# Tuning a minibinder against a Klebsiella glycosyltransferase

The target is beta-1,6-N-acetylglucosaminyltransferase from Klebsiella pneumoniae.

Target sequence: MKKIFCITCHKISNALSITVEYLSSFSENTILIHVDKKSKIEGFYNLLHFNKDNVVFIPDRIDVTWGTYSQIQASLNLFNKALEYDFDYLFYCQEMISHAYQMNKLMCN

Starting minibinder: MDEEEEEEEERREYFRMLEIILIALAQVLFQMIREGIISKSRARRILKSASKKIEEYARNPIDPESLRKELAEILHR

Predicted complex (target, then binder):
């Protein structure tokens, strides 16, 4: 069963790294990653296994500002890239921060 | 909660609603591709049309009830 995971992020976190490592360990999975344009991409390459065949970084990165169309444009770019692949299920994941606990979580739908 | 925080929360909620509409549409389109109902190229054209409409609502906000009604129509198809 082929699955695509569409991930948006702006910062490296343990949650992001662990999740991408786990999901990419299944060869039938494809991991599409949009890194906010504000972020330096080189750190993400090293920690998110960009050299795996099934981990793909979206080259057209959006400078995302919450409460603007830019958050929606980033999702559109991910979905348009996903259409290049053959898959049975697509999951949309975004990194969440709990203010009460200052923890990063990756939430997939 | 002061007035500035309430307005910012309302703005975040409005854009979250727009994002939910896009995600819901995309998931429906992907399911239709899986079932052979539409092609990938047709799905891409539908996404493009929807994104233009969503961009219009982002620049020219409509009242929340009108947006909720449009979301309900999308989800009931």
């Amino acid at each position: 069963m082929k699955k695509i995971f569409c991930i948006t992020c702006h910062k490296i976190s343990n949650a992001l790294s662990i999740t991408v490592e786990y999901l990419s360990s299944f060869s039938e999975n494809t991991i599409l990653i949009h890194v906010d344009k504000k972020s330096k991409i080189e750190g993400f390459y090293n920690l998110l296994h960009f050299n795996k065949d099934n981990v793909v970084f979206i080259p057209d990165r959006i400078d995302v500002t919450w409460g603007t169309y830019s958050q929606i444009q980033a999702s559109l770019n991910l979905f348009n890239k996903a259409l290049e692949y053959d898959f049975d299920y697509l999951f949309y994941c975004q990194e969440m921060i709990s203010h009460a606990y200052q923890m990063n979580k990756l939430m997939c739908n | 909660m002061d007035e500035e925080e309430e307005e910012e929360e309302e703005r975040r909620e409005y854009f979250r609603m727009l994002e939910i509409i896009l995600i819901a549409l995309a998931q429906v389109l992907f399911q239709m591709i899986r079932e052979g109902i539409i092609s990938k190229s047709r799905a891409r054209r539908i996404l493009k049309s929807a994104s233009k409409k969503i961009e219009e609502y982002a620049r020219n906000p409509i009242d929340p009830e009108s947006l909720r009604k449009e979301l309900a129509e999308i989800l009931h198809r």

Every structure and binding outcome described here is computed rather than measured.

## The binder beside the target's loops

The first candidate puts arginine in place of Lys40, on the binder's second helix, and is predicted to bind about as tightly as the start. Both side chains hydrogen-bond to the backbone of target Tyr85. Arginine adds a salt bridge to target Asp86 without evident benefit, so the start remains the working design.

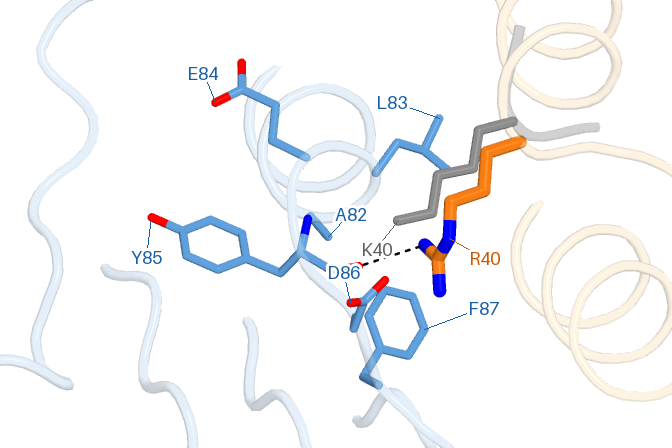
Arginine (orange) in place of Lys40 (gray), with target residues including Tyr85 and Asp86 in blue. In every panel, a dashed line is a polar contact in that particular model; the description keeps to bonds found in a majority of the models.

Tyrosines in place of Phe15 and Arg34 on the first helix, with valine in place of Ala58 on the second, give a candidate predicted to bind much more weakly. The original Phe15 rests against target Gly67, Thr68 and Tyr69, Ala58 also meets Tyr69, and Arg34 bonds to the backbone of target Asp88. The mutant cannot be placed reliably, and no single mutation can be blamed.

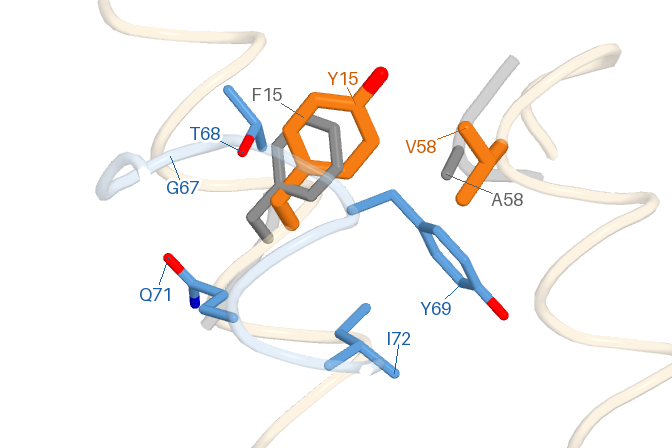
Tyrosine in place of Phe15 and valine in place of Ala58, near target Gly67, Thr68 and Tyr69.

With methionine in place of Lys40, the binder is predicted to bind more weakly. Its position on the target is uncertain, but methionine can donate no side-chain hydrogen bond, so losing the link to target Tyr85 is a plausible cause.

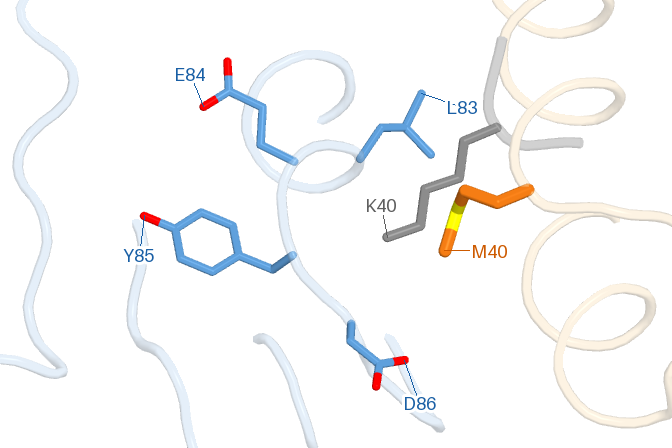
Methionine in place of Lys40, beside target Leu83, Tyr85 and Asp86.

A candidate with valine in place of Phe15 is predicted to bind more tightly and becomes the working design. Valine still touches target Gly67 and Thr68 but trades Tyr69 for Gln71 and Ile72. Binder Glu19 gains contact with Ile72 and a hydrogen bond to target Gln94, while binder Leu18 leaves Ile72. The smaller hydrophobic side chain may let the first helix settle differently.

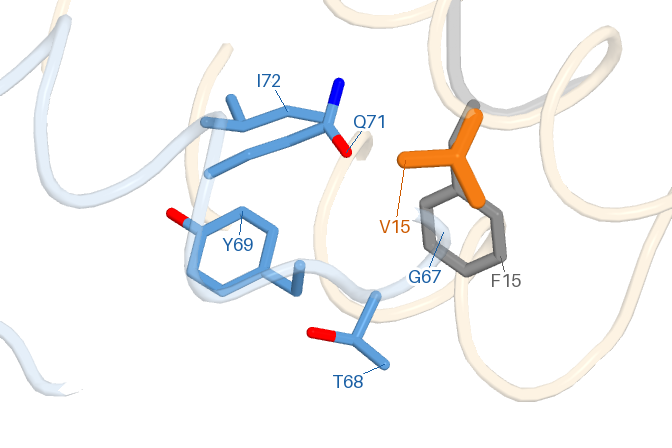
Valine in place of Phe15, among target Gly67, Thr68, Tyr69, Gln71 and Ile72.

On this new background, arginine in place of Lys40 yields a binder predicted to bind more weakly. Lysine by now makes its own salt bridge to target Asp86, so arginine adds only a hydrogen bond to the backbone of target Leu83. These contacts do not explain the decline, and lysine stays.

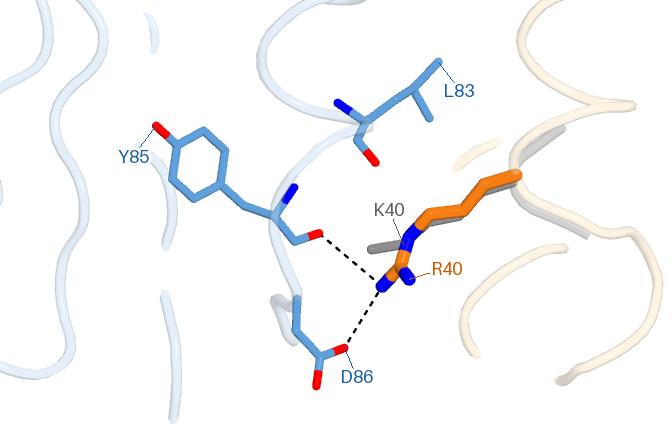
Arginine in place of Lys40, next to target Leu83, Tyr85 and Asp86.

## Along the first helix

The next candidate combines leucine in place of Glu19, alanine in place of Leu22 and arginine in place of Ile23, and is predicted to bind far more weakly. In the working design, Glu19 hydrogen-bonds to target Gln71, Ser75 and Gln94, Leu22 grazes target Ile72 and Leu76, and Ile23 lies against target Phe79 and Tyr92. No dependable complex emerges, though removing hydrogen bonds while pushing a charge into a hydrophobic contact could be costly.

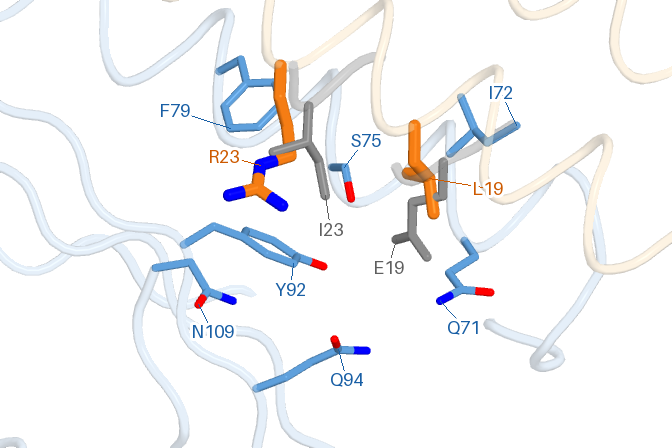
Leucine in place of Glu19 and arginine in place of Ile23, with target Gln71, Ser75, Phe79 and Tyr92.

Given isoleucine in place of Arg12, the binder is predicted to bind more tightly, and the mutation is kept. Arginine lay against target Gly67, whereas isoleucine meets target Trp66. That broad aromatic ring probably offers a good surface for a branched hydrocarbon.

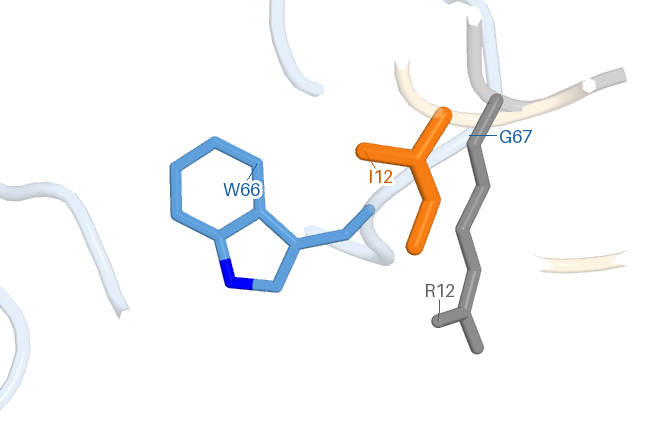
Isoleucine in place of Arg12, beside target Trp66 and Gly67.

Serine in place of Val15 produces a candidate predicted to bind much more weakly. Valine nestles among target Gly67, Thr68, Gln71 and Ile72, while the serine version finds no trustworthy placement. Although shrinking phenylalanine helped, serine may be too small or too polar for this spot.

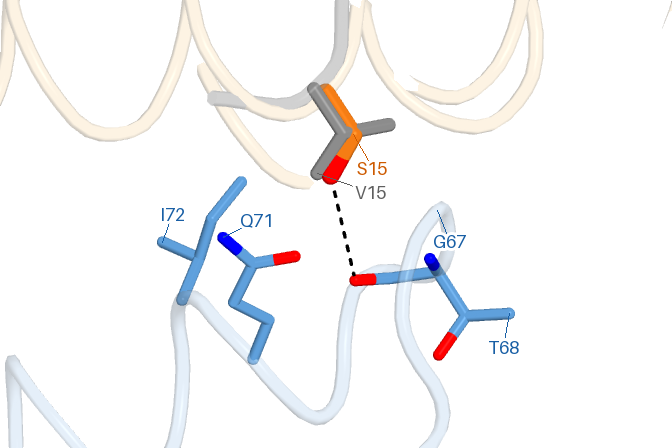
Serine in place of Val15, near target Gly67, Thr68, Gln71 and Ile72.

With asparagine in place of Gln27, the design is predicted to bind far more weakly. Glutamine hydrogen-bonds to the backbone of Leu90 in a target strand, but asparagine only brushes target Leu90 and Asn109. Both carry an amide, so the likely issue is reach: asparagine is one carbon shorter.

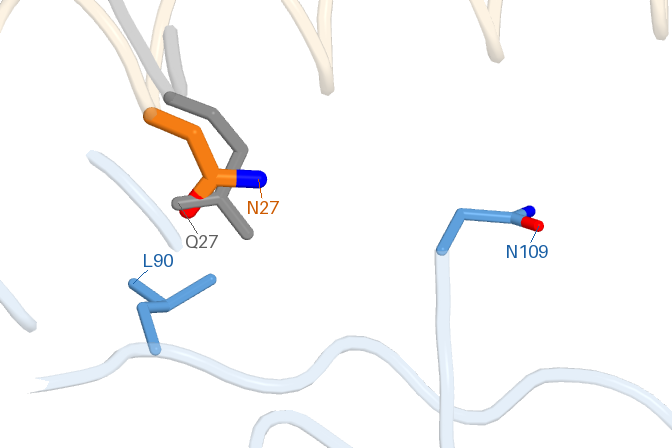
Asparagine in place of Gln27, with target Leu90 and Asn109.

## The second and third helices and target Tyr69

Aspartate in place of Glu65, on the binder's third helix, leaves predicted binding essentially unchanged. Neither acid makes lasting contact with the target, and the working design keeps glutamate.

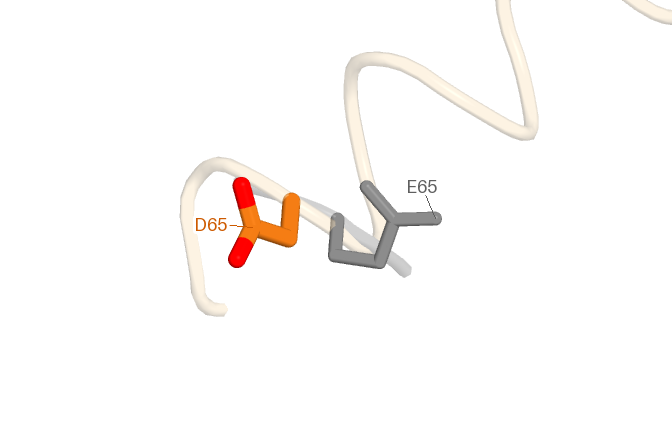
Aspartate in place of Glu65, with no target residue close enough to show.

Glycine in place of Ser51, arginine in place of Glu55 and aspartate in place of Glu65 together give a candidate predicted to bind more tightly. All three enter the working design. On the second helix, position 51 still skims target Tyr69 and Leu76, and position 55 still leans on Tyr69. Elsewhere, binder Leu18 regains target Ile72 and binder Ile12 loses target Trp66. Since Asp65 alone made little difference, the gain probably comes from one or both of the other mutations.

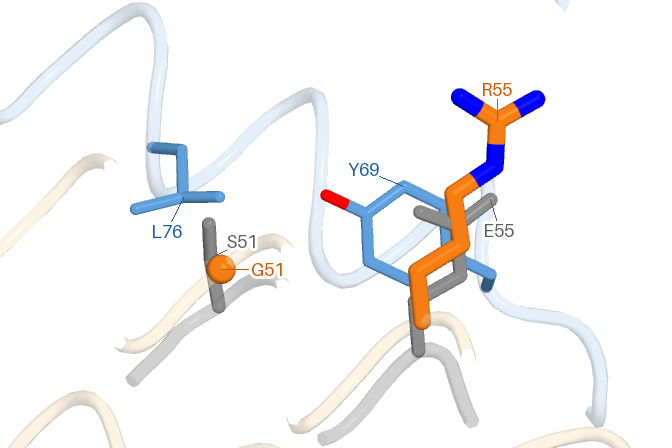
Glycine in place of Ser51 and arginine in place of Glu55, near target Tyr69 and Leu76.

A binder with glutamine in place of Arg55 is predicted to bind much more weakly. Both residues touch target Tyr69, although binder Leu18 loses its contact with target Ile72. A positive charge can interact favorably with an aromatic ring, which might explain the advantage of arginine over a neutral amide.

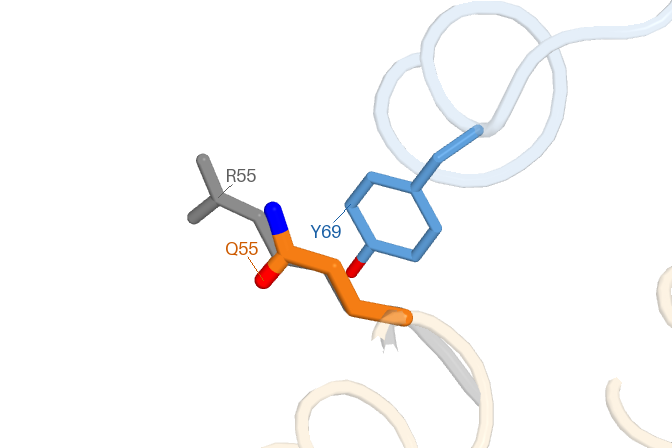
Glutamine in place of Arg55, beside target Tyr69.

## The hydrophobic patch around target Phe79

Valine in place of Ile12, histidine in place of Phe30 and methionine in place of Leu47 make a candidate predicted to bind far more weakly. Beforehand, Ile12 grazes target Gly67, Leu47 meets target Leu76, and Phe30 sits among target Phe79, Leu83, Phe87 and Leu90. Polar histidine seems ill suited to that oily cluster, but with simultaneous mutations and no reliable structure, this remains a guess.

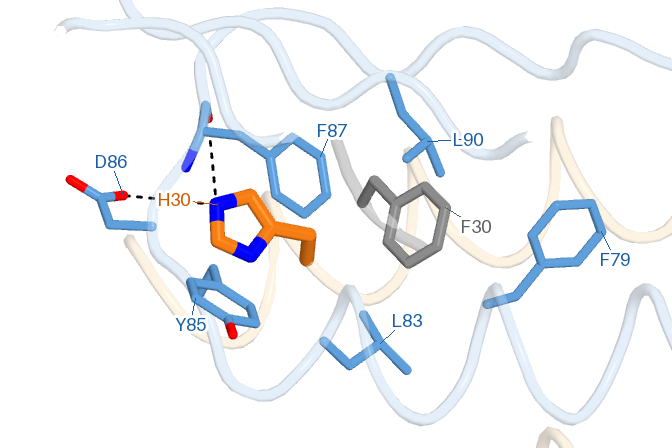
Histidine in place of Phe30, among target Phe79, Leu83, Phe87 and Leu90.

With asparagine in place of Glu19, phenylalanine in place of Leu22 and valine in place of Ile23, the binder is predicted to bind more tightly, and this becomes the working design. Where Leu22 rested only on target Leu76, Phe22 spreads across Ile72, Ser75, Leu76 and Phe79 of the target helix. Asn19 keeps hydrogen bonds to target Ser75 and Tyr92 but drops those to Gln71 and Gln94, while Val23 preserves the contacts with target Phe79 and Tyr92.

The surroundings shift too. Binder Ile12 returns to target Trp66, and the backbone of binder Gly51 bonds to target Tyr69. Binder Val15 and Leu18 leave target Ile72, and binder Leu47 leaves target Leu76. The broad coverage of Phe22 is an appealing explanation, but its effect is not isolated.

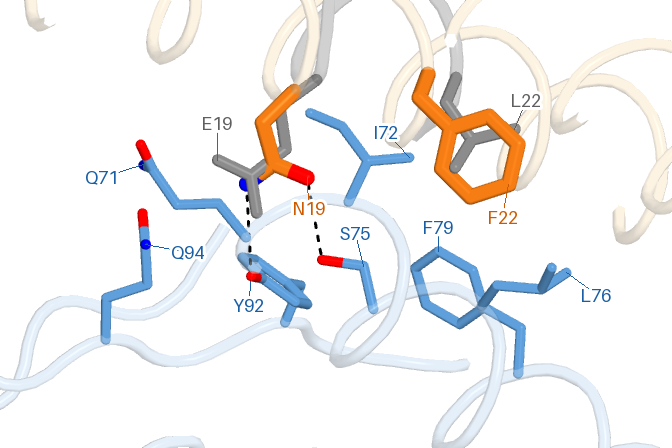
Asparagine in place of Glu19 and phenylalanine in place of Leu22, with target Ile72, Ser75, Leu76, Phe79 and Tyr92.

## Charged and polar positions around the interface

Lysine in place of Arg55 gives a candidate predicted to bind about equally well, so arginine stays. Either residue lies against target Tyr69, consistent with a preference for a long, positively charged side chain.

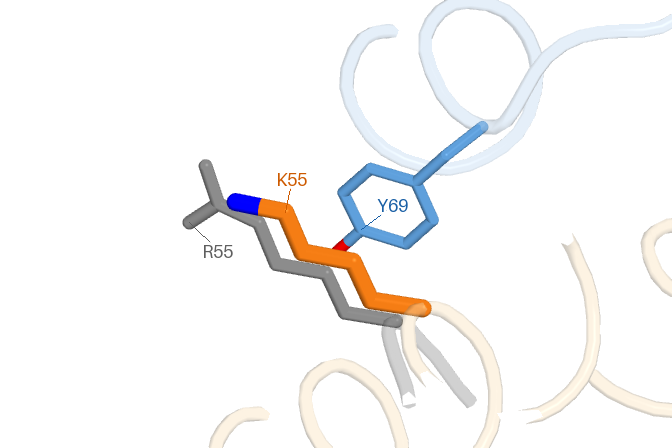
Lysine in place of Arg55, next to target Tyr69.

A candidate carrying lysines in place of Arg11 and Asn19, plus leucine in place of Phe30, is predicted to bind much more weakly. Arg11 had bonded to the backbone of target Gly67, Asn19 had bonded to target Ser75 and Tyr92, and Phe30 had covered the hydrophobic cluster. The new arrangement is too uncertain to read. Lysine may fit poorly at position 19, or leucine may cover too little, but the effects cannot be separated.

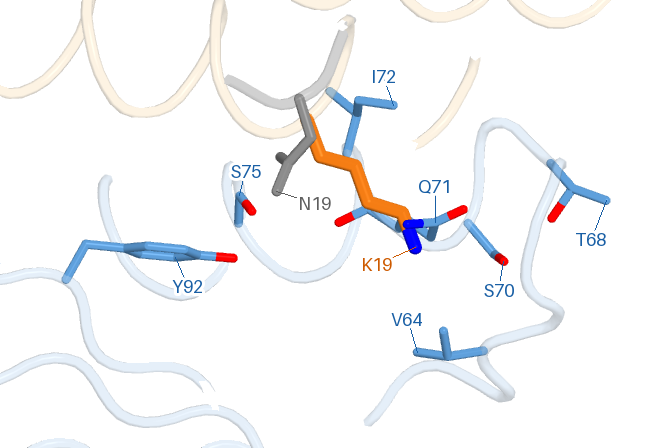
Lysine in place of Asn19, overlaid on the earlier design's pose near target Gln71, Ile72, Ser75 and Tyr92.

With glutamate in place of Lys40, the design is predicted to bind more weakly. Glutamate still touches target Leu83 but loses lysine's hydrogen bonds to the Leu83 and Tyr85 backbones and its salt bridge to Asp86. The bonds from binder Arg44 to target Asn80 and from binder Gly51 to target Tyr69 also disappear. An acid is probably unwelcome beside Asp86 and the backbone oxygens.

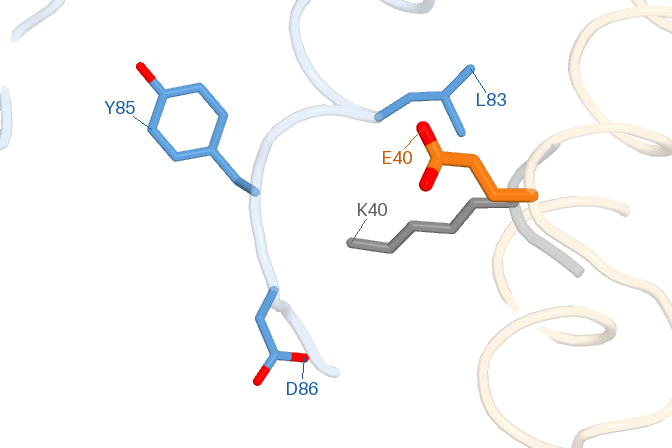
Glutamate in place of Lys40, beside target Leu83, Tyr85 and Asp86.

Threonine in place of Arg16, on the first helix, makes no appreciable difference to predicted binding and is not adopted. Arginine only skims target Gln71 and Met96, whereas threonine hydrogen-bonds to Gln71. The new bond may merely replace one with water.

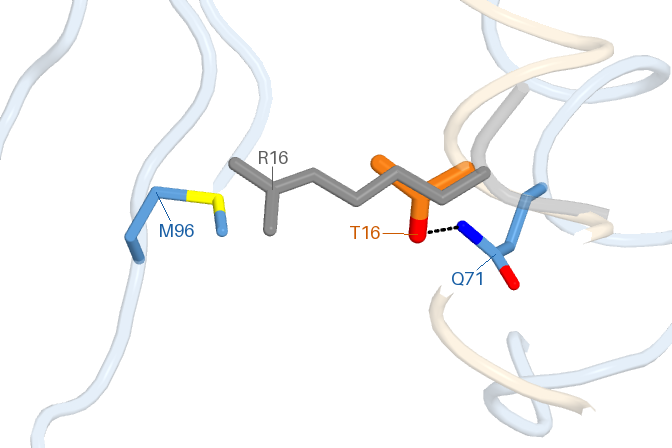
Threonine in place of Arg16, near target Gln71 and Met96.

## What this target wants from a binder

The best design carries Ile12, Val15, Asn19, Phe22, Val23, Gly51, Arg55 and Asp65. It is predicted to bind far more tightly than the start, with a confidently modelled interface.

Final minibinder: MDEEEEEEEERIEYVRMLNIIFVALAQVLFQMIREGIISKSRARRILKSAGKKIREYARNPIDPDSLRKELAEILHR

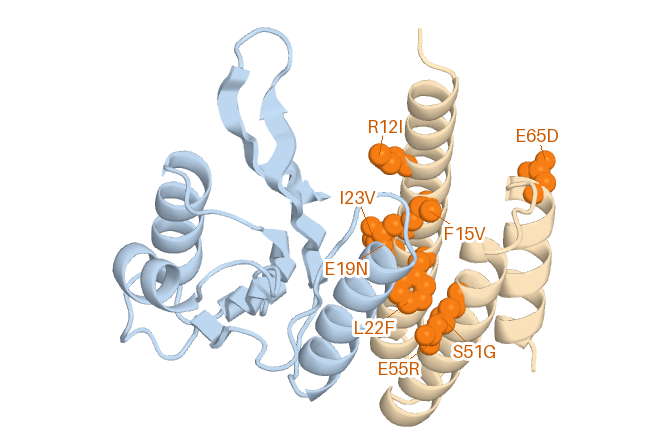
The final complex, with the target pale blue, the binder pale orange and side chains that differ from the start as orange spheres.

The predictions favor a largely hydrophobic face on the binder's first helix: isoleucine at 12 for target Trp66, compact valine at 15 beside target Gly67 and Thr68, and Phe22, Val23, Ala26 and Phe30 around target Phe79. Support for that last group comes only from contacts and combined mutations.

They also favor polar side chains that reach their partners. Binder Gln27 bonds to the backbone of target Leu90, and binder Asn19 to target Ser75 and Tyr92. Binder Arg11, Arg34 and Arg44 add bonds to the target backbone, though none is tested alone. On the second helix, positive charge is preferred, with lysine at 40 near target Asp86 and arginine or lysine at 55 against target Tyr69.

The mutations to avoid, by these predictions, are serine at 15, a shorter amide at 27, methionine or glutamate at 40, and glutamine at 55. Arginine at 40 is at best neutral despite its extra contacts, and the combinations that replace Phe30 or put leucine or lysine at 19 are all predicted to bind much more weakly.